The target is a response regulator transcription factor from Erysipelothrix.

Target sequence: MITTLIIDSDSKYLETLSKGLEANNYKVLTASSAMEGIEQFAMKNSLLVISEYDLDDTNGIKLLASVKRMVPTARTVLMTASLTDAIEIEALAEDIDVVWEKNKSINVLLAYMERMFDSYFDKSTQLSLFSISENMLMDVDNQVITKDGVDIPMTPIELGIIGHFLANRGDVVSRRQIIDNIWNEPYSEELERKVDVHIRNIRKKLNLSSIYTVRGKGYRWSENPHRV

Starting minibinder sequence: SEERKEIVKELRKAIAQILLDASAEDQFEILKKLEGGIEKLTDEEMRELIAILRKYAESGLGPEAIREAVEEIKRRLQ

The predicted pose of the binder on its target:
Amino acid sequence: MITTLIIDSDSKYLETLSKGLEANNYKVLTASSAMEGIEQFAMKNSLLVISEYDLDDTNGIKLLASVKRMVPTARTVLMTASLTDAIEIEALAEDIDVVWEKNKSINVLLAYMERMFDSYFDKSTQLSLFSISENMLMDVDNQVITKDGVDIPMTPIELGIIGHFLANRGDVVSRRQIIDNIWNEPYSEELERKVDVHIRNIRKKLNLSSIYTVRGKGYRWSENPHRV
Amino acid sequence: SEERKEIVKELRKAIAQILLDASAEDQFEILKKLEGGIEKLTDEEMRELIAILRKYAESGLGPEAIREAVEEIKRRLQ
């Protein structure tokens, strides 16, 4: 359910930690460098980013600080085998949510993650409300999308459709799935045409390039413009 | 080739040192350009960019150096 990106140059540790998190109902993405990590973050909807401090191309605090600047609602965990006062002070200064020592049980990490997401199920649609490739953030409470630093008023139907795409980015979403998620009505060809009209209007209103038509199947939100 | 793979690795490392200190807006733009952008560069073009970015990193990454390095990345990944 919750997608977690973990970043560590130690591939054996990545595999072990991934299995532990997956066994506890987390979807896991992995990266072996800060560059790979930030690229994965841009392409996927990760609610939590966990990074080792010692990365080959930079330190993990810089990476996590960058994640927070891009998406302020993302949760961040620094993990390290060698925690020092200096590292901990730097992590606090960069507003990193948790510092976890790798020599501790994975159960300690899981306890931190559970606490961070106690209210997740109450607000799960809000946590799926960003697109890095479109430089946009949804604010459901204020019915606004901020895109390229500009607030654009949105209707609840428009937010519902975009939220559904962002929750399913990379997947083909049928018109039926959009109808079932947004309208509490039986399927009809009229509702299918309404979906198409809404998607056209959304593309235009937000100047989006991320929504692709998949002939005979529906639509797909892709963060990579070279993917169709 | 193995030589090209190593050059790409070094270029990505050099970009990361600049990218993670850049503004969120510049990060978004650079990440978009990186998809397919490195494939368009010759080995020599990559080596030239690596040298430029390392020079900025060695001089210390004050705000002006970061902005200049970001602009070099954007220009060369066109």

Every structure and effect described here rests on a computed prediction of the interface, not on measurement.

The first step makes the mutation Glu25Leu in the starting design, which serves as the template until a variant outperforms it. Glu25, in the binder's second helix, has no stable contact with the target. The variant comes out behind in the prediction and is set aside. Leu25 finds no stable partner either, and the backbone of binder Ala22 loses its hydrogen bond to target Arg69. A hydrophobic side chain probably offers little where nothing buries it.

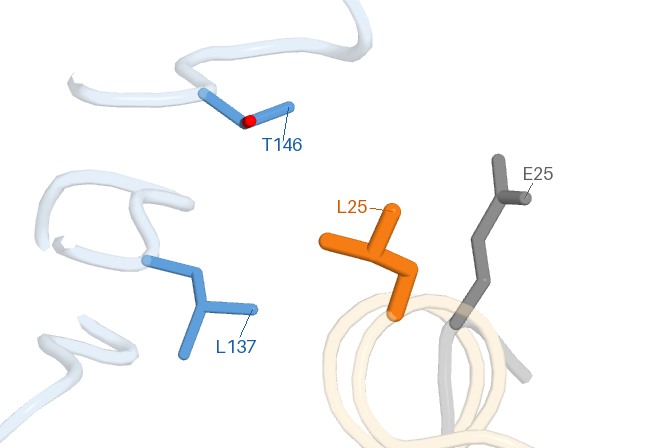
Glu25Leu is shown near target Leu137 and Thr146, with the old side chain in gray, the new one in orange and target residues in blue. Here and below, any dashes link polar atoms that lie close in one sampled model; the description keeps to bonds found in a majority of the models.

Leu31Tyr + Glu35Asp changes a second-helix leucine that rests against target Ile38 and Glu39, and a loop glutamate that hydrogen-bonds to target Asn224. In the prediction the pair comes out far behind, and the template stands. No reliable arrangement of the complex emerges. Tyrosine may be too bulky, or aspartate too short to reach its partner, but the two effects cannot be separated.

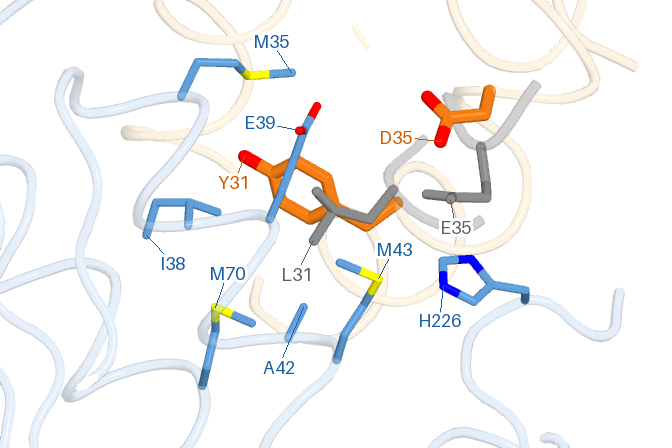
Leu31Tyr + Glu35Asp is shown with target residues including Met35, Ile38, Glu39 and His226.

Phe28Ile replaces a ring in the second helix that touches target Met70, Ile132 and Asn135. This variant comes out far ahead in the prediction and becomes the template. Ile28 keeps Ile132 and Asn135, leaves Met70, and reaches target Phe130 and Leu137. Binder Leu31 and Lys32 now also meet Ile132, while Ala22 and Ala24 lose their contacts with target Arg69 and Met70. The compact, branched side chain seems to let the helix settle more closely against the hydrophobic patch around Ile132.

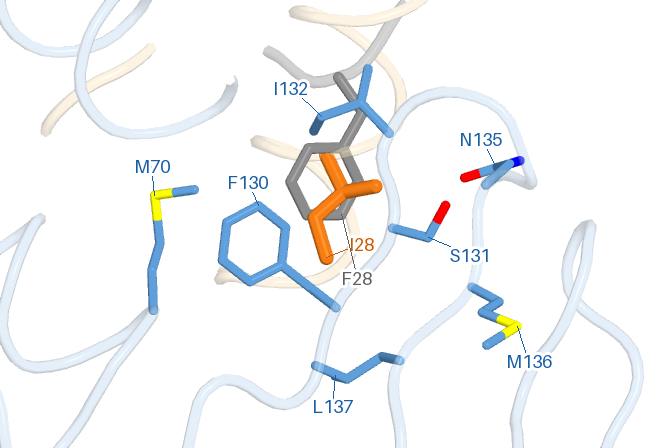
Phe28Ile appears among target Met70, Phe130, Ile132, Asn135 and Leu137.

In the first helix, Leu20Phe alters a residue that now lies against target Thr58 and Leu63. The mutation comes out ahead in the prediction and is carried forward. The ring retains both partners and adds target Ala34, Ile38, Lys62 and Ser66, which suggests that it fills a largely nonpolar pocket that leucine only partly occupies. Binder Gln17 also gains a hydrogen bond to the backbone of target Asp57, and binder Lys32 shifts its packing from target Ile132 to Asn135.

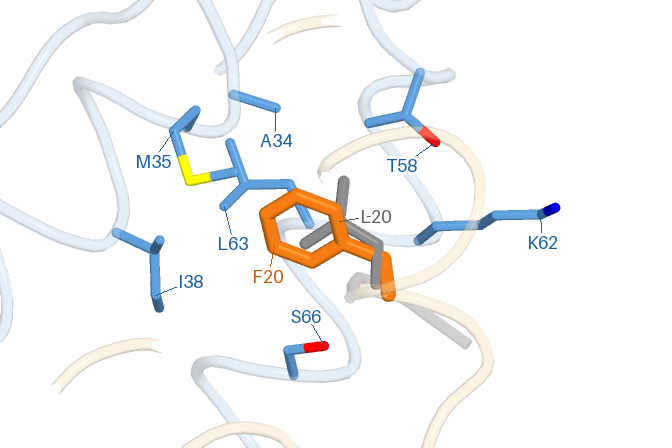
Leu20Phe is drawn with target Ala34, Ile38, Thr58, Lys62, Leu63 and Ser66.

Phe20His + Ile28Thr changes both the ring in that pocket and the isoleucine on the target's Ile132 patch. The prediction puts the double mutant far behind, so neither mutation is kept. The binder can no longer be placed with confidence. Both new side chains are smaller and more polar, and a plausible cause is the loss of hydrophobic packing at two sites at once.

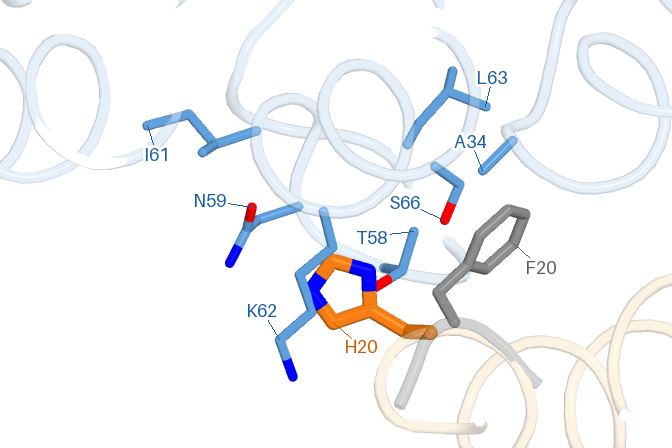
Phe20His, laid onto the template's pose, is shown with target Ala34, Thr58, Lys62 and Leu63.

The next step is Lys32Arg, in the second helix, where lysine hydrogen-bonds to the backbone of target Ser133 and leans on Asn135. The two designs come out about level in the prediction, and the template keeps lysine. Arginine preserves these contacts and adds a hydrogen bond to the backbone of target Ile132. The extra bond may do little more than replace one made with water.

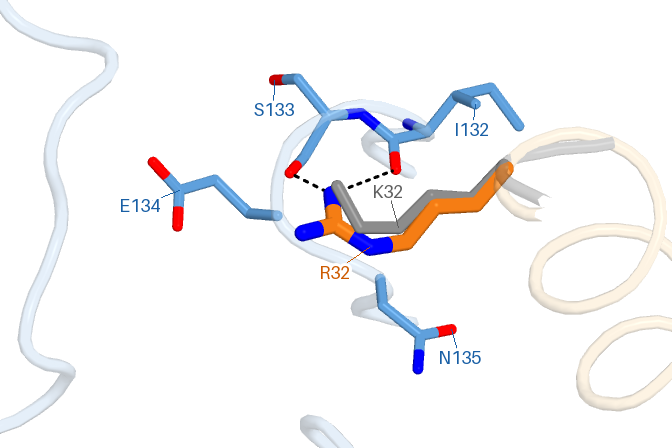
Lys32Arg is shown beside target Ile132, Ser133, Glu134 and Asn135.

Gln27Leu removes a second-helix amide that hydrogen-bonds to target Ser66 and touches Met70. The predicted result is roughly a tie, and Gln27 stays. Leucine holds on to Met70 but cannot make the side-chain hydrogen bond. New backbone hydrogen bonds link binder Phe20 to target Ser66 and Arg69, and binder Ala22 to Arg69. Meanwhile, binder Glu25 leaves target Thr146, and Ile28 leaves target Phe130 and Asn135. The gains and losses appear to cancel.

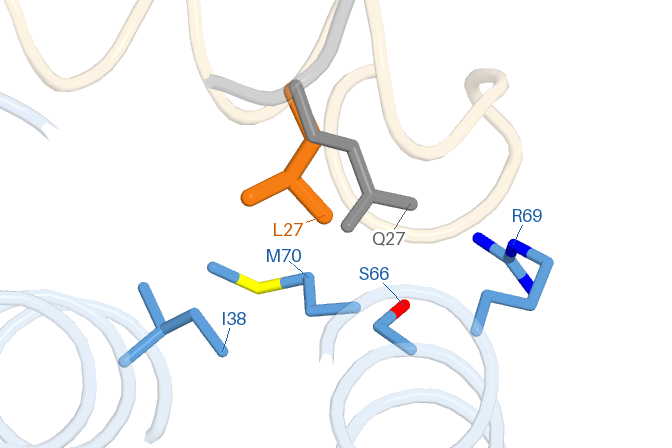
Gln27Leu appears with target Ile38, Ser66, Arg69 and Met70.

Leu31Ala shortens a binder side chain that spans target Ile38 and Ile132. It comes out far behind in the prediction, and leucine is retained. Alanine reaches only Ile38, and although a few contacts form elsewhere, binder Ile28 loses target Phe130 and Gln17 loses its bond to target Asp57. Leu31 probably serves as a hydrophobic bridge between two parts of the target surface, across a gap too wide for a methyl group.

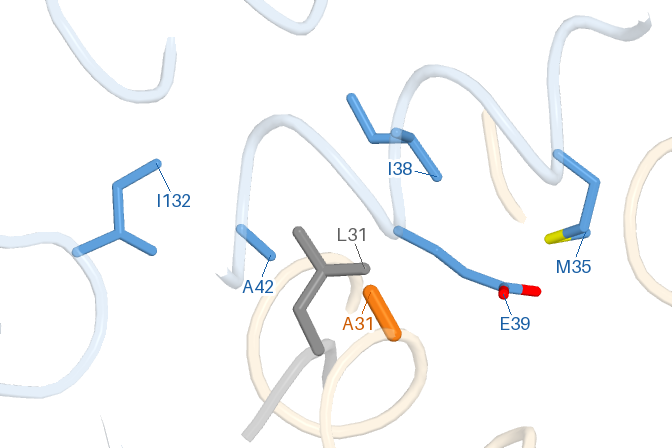
Leu31Ala is drawn with target Met35, Ile38, Glu39, Ala42 and Ile132.

Phe20Tyr adds a hydroxyl to the binder ring that sits among target Ala34, Ile38, Thr58, Lys62, Leu63 and Ser66. In the prediction this variant falls far behind the template and is dropped. Tyrosine keeps all of that packing except Ser66 and makes a hydrogen bond to the backbone of target Met35. However, binder Lys13 and Gln17 lose target Asp57, and binder Ile15 loses Met35. Making room for the hydroxyl seems to displace the first helix, at a cost that new hydrogen bonding does not repay.

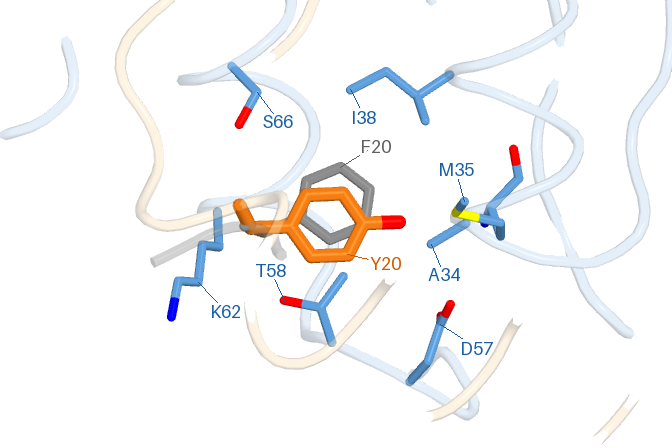
Phe20Tyr is shown among target Ala34, Met35, Ile38, Asp57 and Thr58.

Ala16Phe + Ile28Thr involves both helices. Ala16 lies against target Met35 and Asp57, and Ile28 against target Phe130, Ile132, Asn135 and Leu137. Together the mutations come out far behind in the prediction, leaving the template unchanged. The modelled complex is too uncertain for contacts to be read. Crowding at position 16, added polarity at position 28, or both could be responsible.

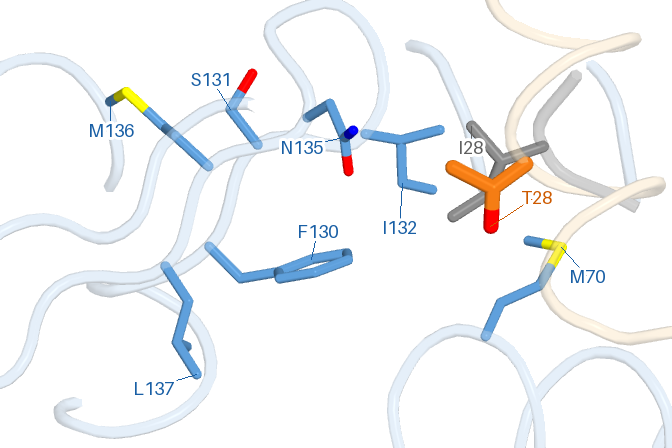
Ile28Thr is shown with target Met70, Phe130, Ile132, Asn135 and Leu137.

Phe20Trp enlarges the ring that occupies the pocket between target Ile38 and Leu63. Tryptophan comes out far behind phenylalanine in the prediction and is not adopted. It touches target Ala34, Ile38, Thr58 and Leu63, but misses Lys62 and Ser66. Binder Lys13 and Ala16 lose target Asp57, and Ile15 loses target Met35. As with tyrosine, the larger group probably pushes the neighboring part of the helix out of position.

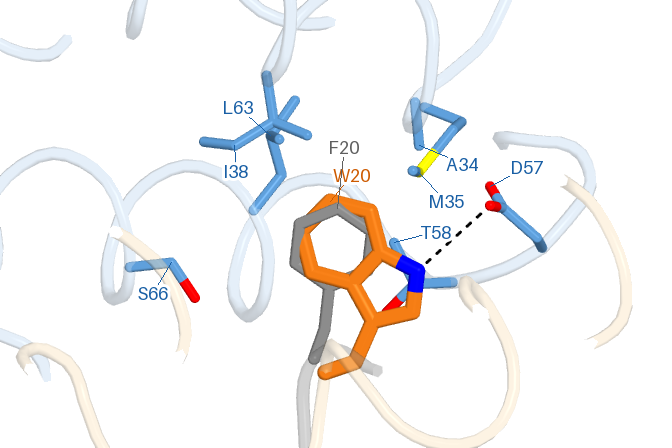
Phe20Trp appears with target Ala34, Ile38, Asp57, Thr58 and Leu63.

Ala16Phe is next made alone, replacing the binder methyl group that fits against target Met35 and Asp57. The prediction places it far behind, and alanine remains. Phe16 contacts only Met35, while binder Lys13 and Gln17 lose Asp57 and Ile15 loses Met35. This mutation is thus harmful in the prediction even without Ile28Thr, most likely because the helix approaches the target too closely here to admit a ring.

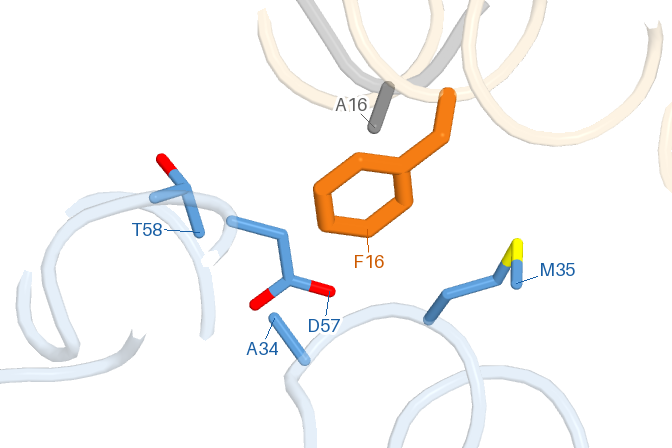
Ala16Phe is drawn beside target Ala34, Met35, Asp57 and Thr58.

Phe20Lys + Ile28Val exchanges the ring in the target's Leu63 pocket for a charged chain and trims the residue on its Ile132 patch by one carbon. The combination comes out far behind in the prediction and is discarded. It yields no dependable binding geometry. Burying a charge is expected to cost more than losing a methyl group, although this step isolates neither change.

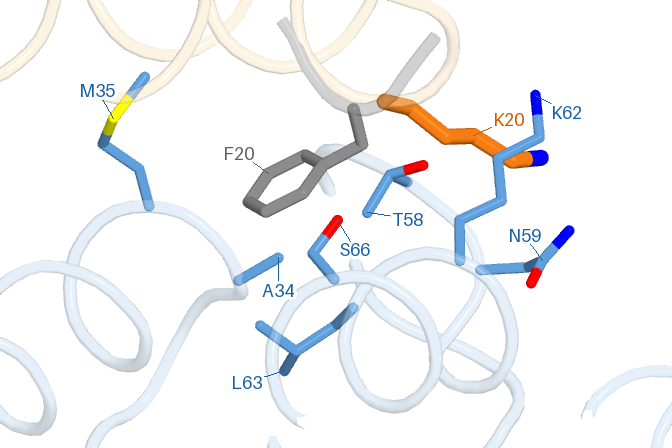
Phe20Lys, superimposed on the template's pose, is shown with target Ala34, Thr58, Lys62 and Leu63.

Phe20Asp puts a short acidic side chain in place of the ring that contacts target Ile38, Lys62, Leu63 and their neighbors. Against the template it comes out far behind in the prediction, so Phe20 is kept. The binder's position on the target becomes uncertain. Aspartate could in principle pair with Lys62, but it would probably leave the pocket unfilled and be costly to strip of water.

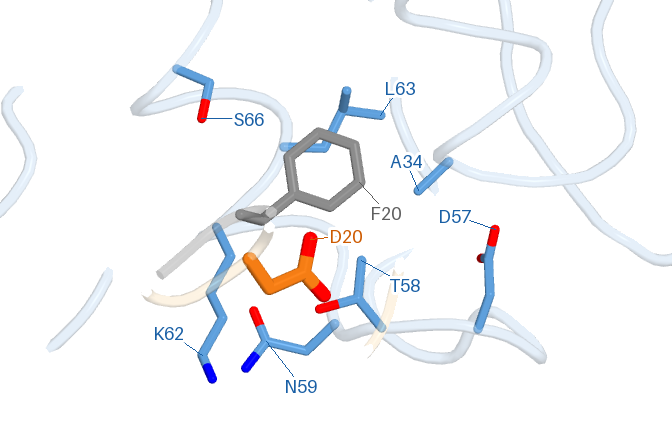
Phe20Asp, laid onto the template's pose, appears with target Asp57, Thr58, Lys62 and Leu63.

Arg12Tyr + Leu19Phe changes two residues in the first helix. Arg12 forms a salt bridge with target Glu39, and Leu19 rests on target Met35. This pair comes out ahead in the prediction and gives the new template. Tyr12 lies against Met35 and Glu39, with a hydrogen bond to Glu39 in place of the salt bridge, while Phe19 covers Met35 and target Ile38. Binder Phe20 now also reaches Met35, although binder Leu34 loses it. The rings plausibly enclose the methionine more fully, but neither mutation can be credited alone.

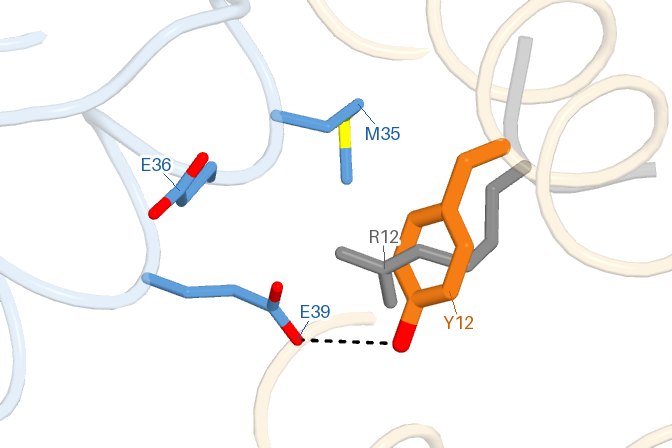
Arg12Tyr is shown with target Met35, Glu36 and Glu39.

Phe20Ile substitutes a branched aliphatic group for the ring, which now touches target Ala34, Met35, Ile38, Thr58, Lys62, Leu63 and Ser66. The variant lands far behind in the prediction and is not carried forward. Ile20 reaches only Lys62, and binder Gln27 loses its hydrogen bond to Ser66. Hydrophobicity alone appears insufficient: isoleucine branches close to the backbone and probably cannot extend into the pocket.

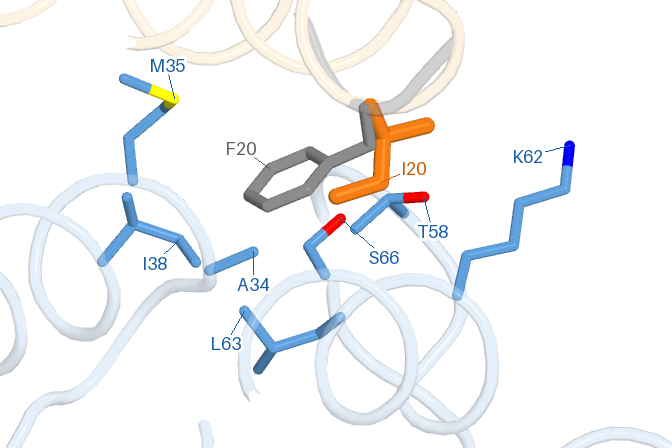
Phe20Ile is drawn among target Ala34, Met35, Ile38, Lys62, Leu63 and Ser66.

Ala22Asp introduces a charge into the loop between the first two helices, where alanine only grazes target Arg69. It comes out far behind in the prediction, and the template keeps alanine. No trustworthy model of the complex results, even though an acid near an arginine might be expected to form a salt bridge. The contacts do not explain this outcome.

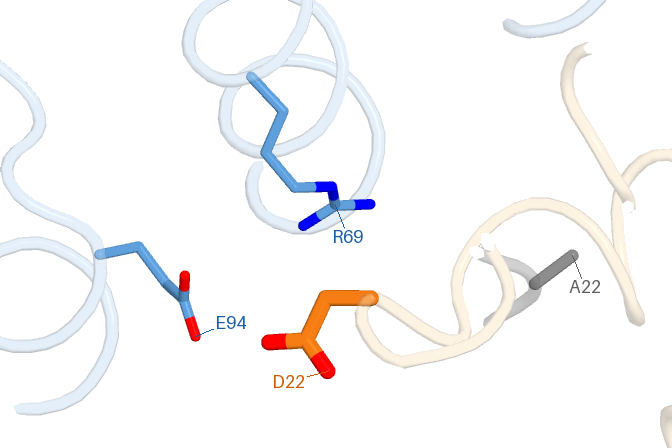
Ala22Asp, superimposed on the template's pose, is shown with target Arg69 and Glu94.

The best design overall carries Arg12Tyr + Leu19Phe + Leu20Phe + Phe28Ile. It comes out far ahead of the starting design in the prediction, and its interface is modelled with confidence.

Final sequence: SEERKEIVKELYKAIAQIFFDASAEDQIEILKKLEGGIEKLTDEEMRELIAILRKYAESGLGPEAIREAVEEIKRRLQ

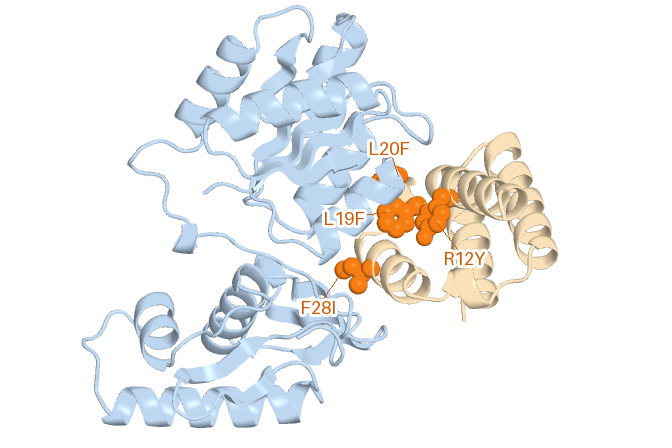
The whole final complex is shown with the target in pale blue, the binder in pale orange and the side chains that differ from the start as orange spheres.

Against this target, the predictions favor a binder that covers two neighboring hydrophobic areas with closely fitted side chains. On the first helix, they favor phenylalanine at position 20, in the pocket lined by target Ala34, Ile38, Thr58 and Leu63, and a small residue such as alanine at position 16. Tyr12 and Phe19 are favored as a pair around target Met35. On the second helix, isoleucine suits position 28 far better than phenylalanine, meeting target Phe130, Ile132 and Leu137, while leucine at position 31 links target Ile38 to Ile132.

Polar contacts accompany this core: binder Asp21 pairs with target Lys62, Gln27 bonds to target Ser66, and Lys32 bonds to the backbone of target Ser133. Positions 27 and 32 accept leucine and arginine, respectively, with little predicted change. The predictions disfavor a larger, more polar, charged or beta-branched replacement for Phe20, a bulky ring at position 16, truncation of Leu31, aspartate at position 22 and, less strongly, leucine at position 25.